# Substitutions in a Minibinder Against an AlpA Family Phage Regulatory Protein

The target is an AlpA family phage regulatory protein from Burkholderiales.

Target sequence: MAEKTNVVSIKPAYLDRHSVAAFVSLSVVAMERAVVAGTFPKPRQLTKQRVGWLVRDVEAWCESRPTSSILPVANCGQRAELVGQALQP

Starting binder sequence: SRKRQLKRARRELKRFFQSDDVSIKTAKKVVKEFGKFPGYGDFYDQHEELLDKVEKSDMDKEEKEDLITSIMFDIYMAIENELEELEDNQ

None of these binders has been made or assayed, so all structures and binding effects are predictions.

## F17D, F73W and D74S

Carrying F17D, F73W and D74S, the binder is predicted to be far weaker than the starting design. Originally, binder F17 rests on target V36, F73 lies against target E32, V35, V36 and W53, and D74 forms a salt bridge with target R17. The variant has no reliable pose. Added charge, extra bulk or the missing salt bridge could each be responsible, and the starting design remains the current lead.

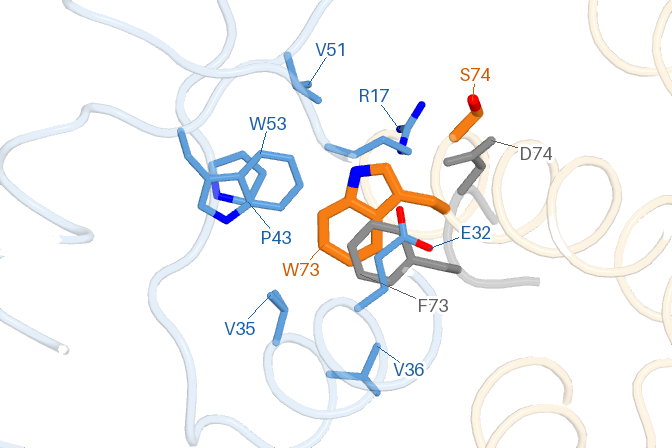
F73W and D74S with target R17, E32, V35, V36 and W53; old side chains are gray, new ones orange and target residues blue. Here and below, any dashes link polar atoms that lie close in one sampled model; the text counts only contacts that most of the models share.

## S70T, F73K and E84Y

When S70T, F73K and E84Y are applied, predicted binding weakens sharply. In the current lead, binder S70 hydrogen-bonds to target E32 and binder E84 pairs with target K42. The variant cannot be placed with confidence. A lysine on the largely nonpolar patch beneath F73 is a plausible cause, although this step does not isolate it.

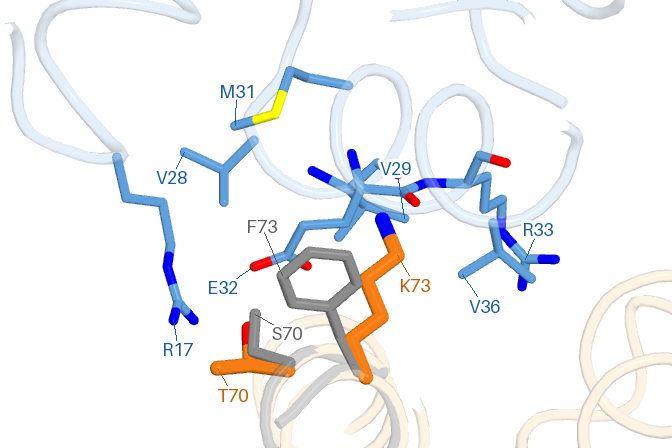
F73K and S70T, laid onto the earlier design's pose, with target R17, V29, E32 and V36.

## G39Y and F43N

On computed evidence, G39Y and F43N seem to help binding, and the variant becomes the current lead. Neither binder loop position touches the target consistently before or after, so contacts do not explain the gain. An effect on the binder's own fold is possible.

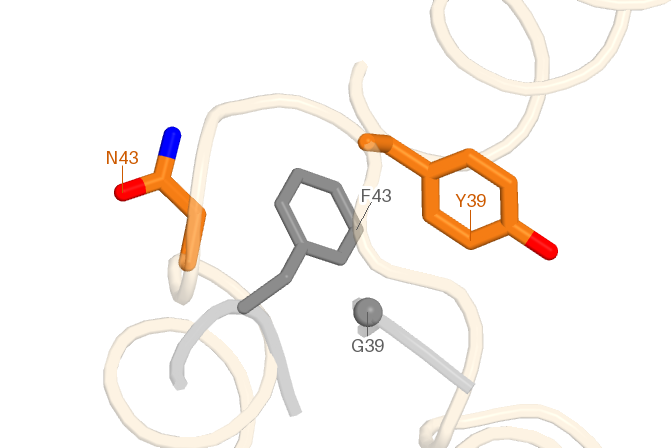
F43N and G39Y, with the old binder laid onto the new pose and no target residue close enough to draw.

## Y76E

With Y76E, the binder is expected to be weaker than the current lead. Binder Y76, on the fourth helix, covers target V36, which glutamate only grazes. A hydrogen bond from binder N81 to target Q45 also disappears, while binder F17 and F73 gain contact with target R33 and P43, respectively. A charged side chain is probably a poor replacement for a ring against valine.

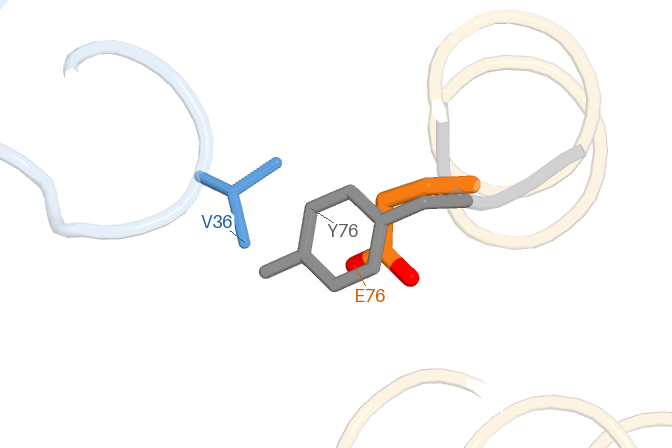
Y76E with target V36.

## D74Q

Once D74Q is introduced, the modelled hold on the target weakens greatly. Binder D74 pairs with the positive charge of R17 on a target helix, whereas the glutamine variant finds no dependable pose. Glutamine is both neutral and longer, so charge and reach may both matter at this fourth-helix position.

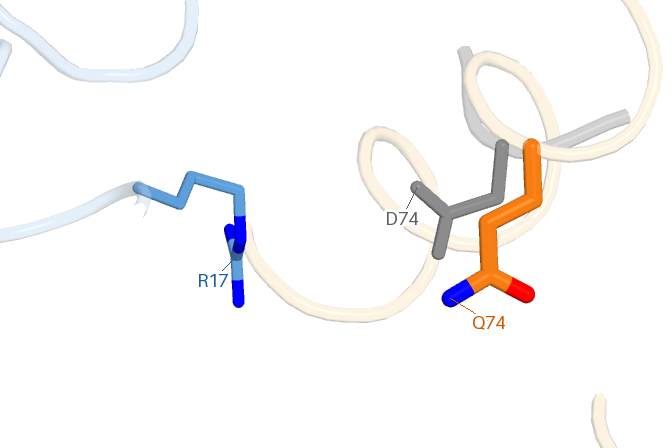
D74Q with target R17.

## S70N and Y76A

S70N with Y76A appears, in the prediction, to hurt binding. Binder N70 keeps the serine's hydrogen bond to target E32 but loses a backbone-mediated one to target R17. Binder A76 no longer holds target V36, although binder F17 gains contact with target R33. Uncovering the valine would fit the Y76E result, but either substitution could contribute.

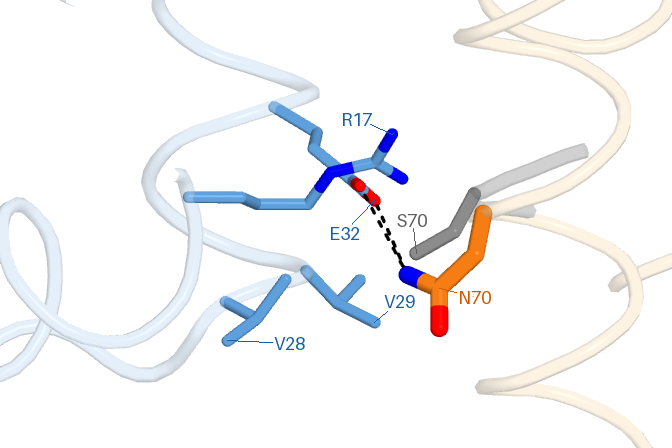
S70N with target R17, V28, V29 and E32.

## N81F

Bearing N81F, the binder is predicted to be stronger, and it becomes the current lead. Binder N81, on the fourth helix, hydrogen-bonds to target Q45. Phenylalanine gives up that bond and instead lies against both Q45 and V51 on the target's strands. Burying this surface under a broad ring is probably worth more than the polar contact.

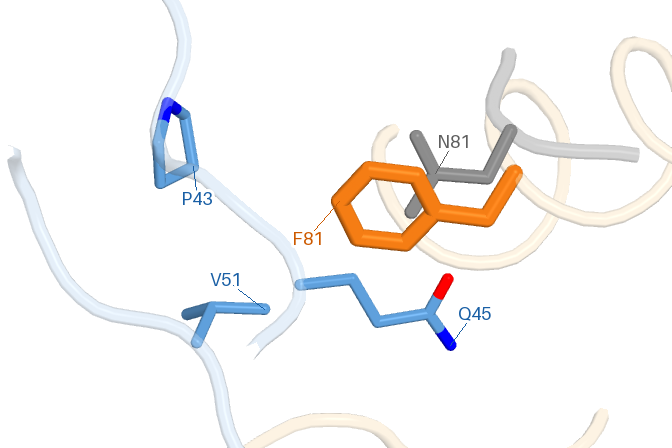
N81F with target P43, Q45 and V51.

## F81E

When F81E is applied, binding should weaken severely, according to the prediction. Binder E81 merely brushes target Q45 and loses the ring's contact with target V51. The likely cost is twofold: packing is removed, and a carboxylate that needs water sits near a nonpolar surface.

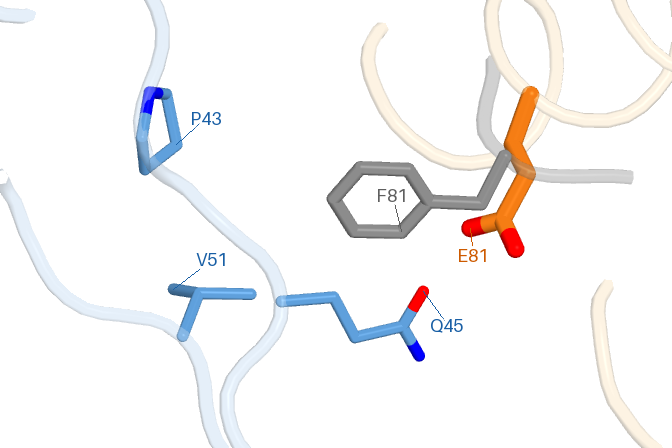
F81E with target P43, Q45 and V51.

## F81Q

F81Q seems to reduce computed affinity. Binder Q81 hydrogen-bonds to target Q45, as asparagine did, but no longer packs against target V51. The loss is smaller than with glutamate, which suggests that a neutral amide is better tolerated here than a negative charge. The current lead keeps F81.

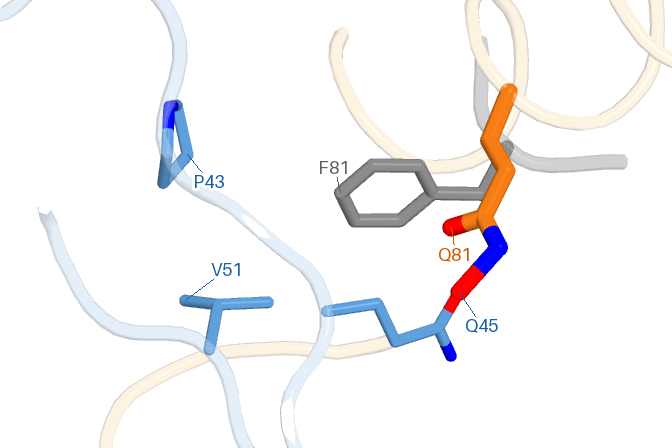
F81Q with target P43, Q45 and V51.

## D20P, Q46S and E48K

Carrying D20P, Q46S and E48K, the binder is expected to outperform the current lead, and it takes that place. Binder positions 20 and 46 lie in loops and 48 in the third helix. None makes a lasting target contact in either form, so the interface offers no explanation. Proline may stiffen its loop and the net charge becomes more positive, but neither effect is isolated.

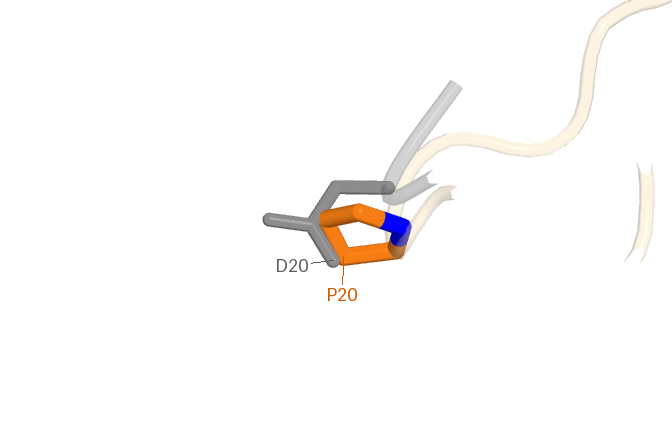
D20P, with no target residue close enough to draw.

## P20F and D74N

With P20F and D74N in place, predicted binding weakens. Binder F20 reaches target R33, which the proline did not, while binder N74 replaces the salt bridge to target R17 with a hydrogen bond. The lost charge pairing plausibly outweighs the new packing, though removing the proline may also count. The pose survives, unlike with D74Q, perhaps because asparagine keeps aspartate's length.

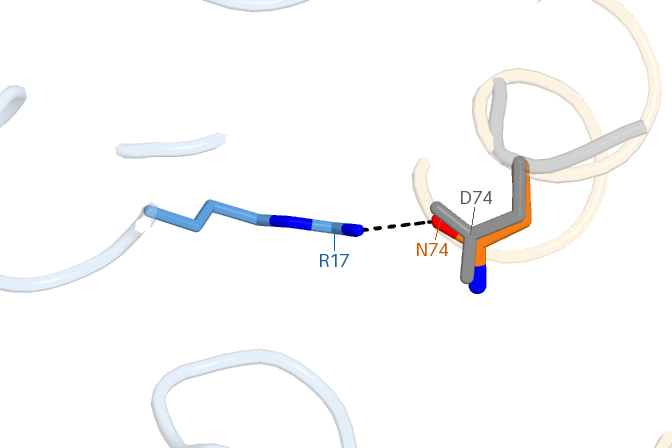
D74N with target R17, the old binder laid onto the new pose.

## F73N and D74N

In the model, F73N with D74N seems to damage binding heavily. No trustworthy pose remains to preserve binder F73's packing around target V35, V36 and W53, or binder D74's bridge to target R17. Because D74N retains a pose alongside P20F, suspicion falls mainly on exchanging the ring for a small polar group.

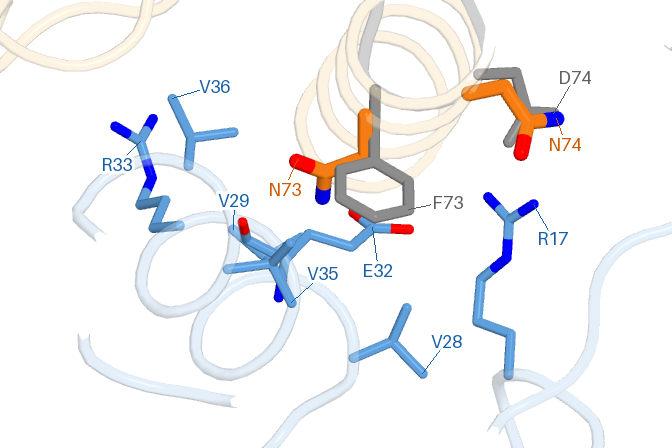
F73N and D74N, laid onto the earlier design's pose, with target R17, E32, V35 and V36.

## Q18V and S70P

Given Q18V and S70P, the binder is predicted to be weaker than the current lead. Binder Q18 has no stable contact, and V18 only skims target R33. Binder P70 leans on target R17 but loses the hydrogen bond to target E32.

Elsewhere, binder K14 gains target V36, and binder E65 meets target V29 and forms a salt bridge with target R33. Binder D66 and M77 lose their packing on target V29 and K42, respectively. This rearrangement may reflect proline distorting the fourth helix.

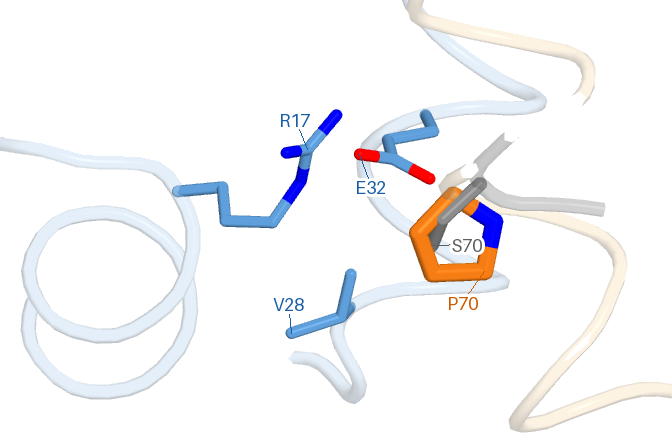
S70P with target R17, V28 and E32.

## Q18V, P38L and F73S

When Q18V, P38L and F73S are combined, expected affinity falls steeply and no credible pose emerges. In the current lead, binder Q18 makes no regular contact and binder P38 only grazes target K48, whereas binder F73 packs extensively. Serine is probably too small and polar to replace that ring, although the accompanying substitutions cannot be excluded.

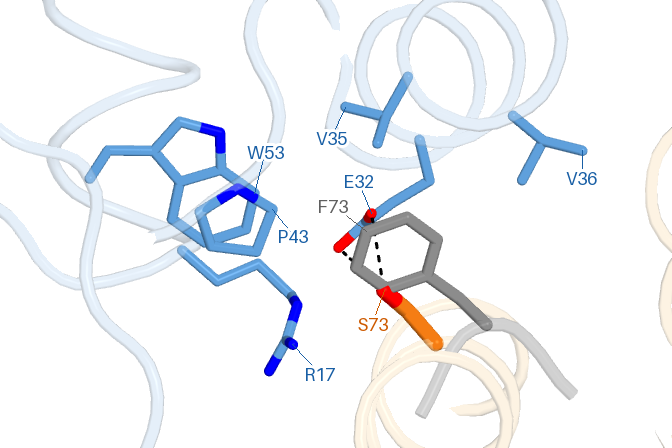
F73S with target E32, V35, V36 and W53.

## K14A and T69A

K14A with T69A appears to lower predicted affinity. Binder position 14 has only marginal contact with target V36 either way. Binder T69 sits against target V29, while alanine just skirts V29 and E32. Lost packing from the branched threonine is the more visible explanation, but it is not tested alone.

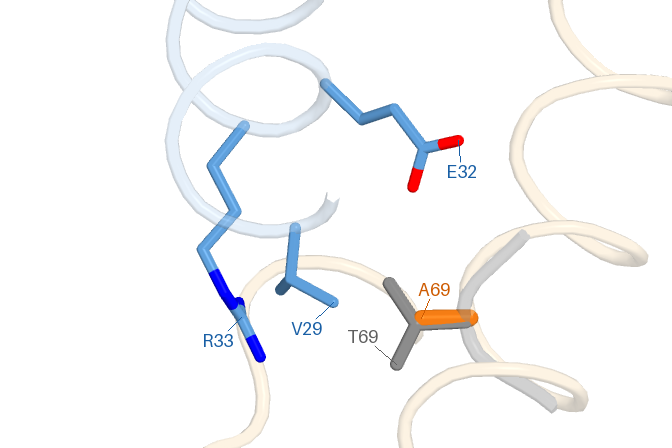
T69A with target V29, E32 and R33.

## F81I

Carrying F81I, the binder is modelled as weaker than the current lead, which stays unchanged. Binder I81 still packs against target Q45 but not V51, and binder M77 loses contact with target K42. Hydrophobicity alone therefore seems insufficient, as the shorter, branched isoleucine does not span the surface that the ring covers.

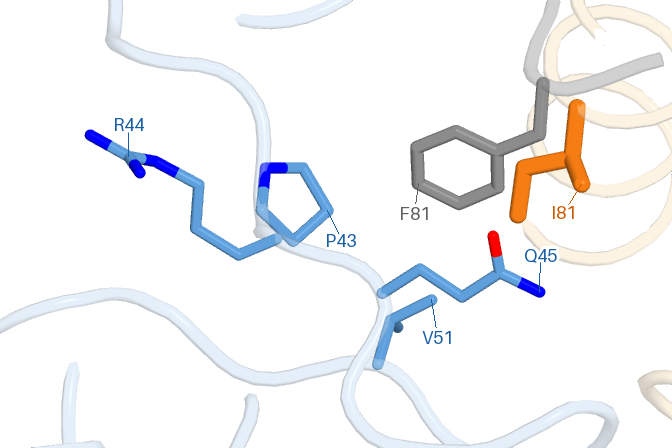
F81I with target P43, Q45 and V51.

## What the target asks of a binder

The best design carries D20P, G39Y, F43N, Q46S, E48K and N81F. It is predicted to bind far better than the starting design, with a confidently modelled interface.

Its sequence is: SRKRQLKRARRELKRFFQSPDVSIKTAKKVVKEFGKFPYYGDNYDSHKELLDKVEKSDMDKEEKEDLITSIMFDIYMAIEFELEELEDNQ

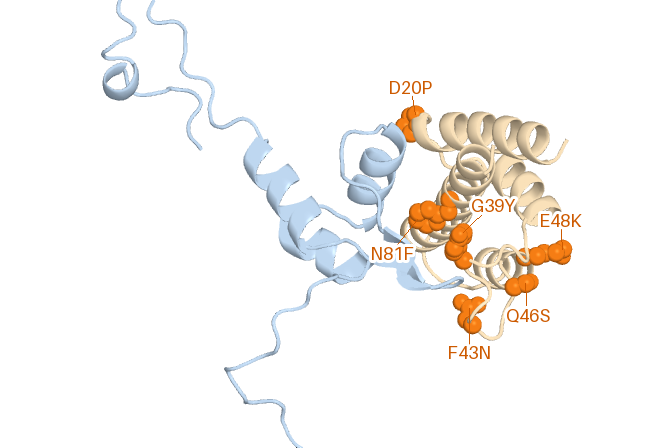
The whole final complex, with the target pale blue, the binder pale orange and side chains that differ from the start as orange spheres.

The predictions favor an interface carried mainly by the binder's fourth helix. Single substitutions give the clearest support for aspartate at 74 opposite target R17, tyrosine at 76 over target V36, and phenylalanine at 81 across target Q45 and V51. They also appear to favor phenylalanine at 73, against target E32, V35, V36 and W53. Every variant replacing it loses a reliable pose, though each carries other substitutions.

Combined substitutions likewise suggest keeping binder T69 against target V29, and a small hydrogen-bonding residue, S70, at target E32. Binder F17 packs against target R33 and V36, and both F17 and S19 make backbone-mediated hydrogen bonds to R33. Binder D66 meets target V29, M77 rests on target K42 and P43, and E80 pairs with target K42, but these side chains are never varied. The retained substitutions outside the interface help as groups, for reasons the contacts do not reveal.

The predictions argue against neutralizing binder position 74, placing glutamate at 76 or 81, or trading the ring at 81 for an amide or isoleucine. More tentatively, they disfavor replacing F73, trimming T69 or putting proline at 70.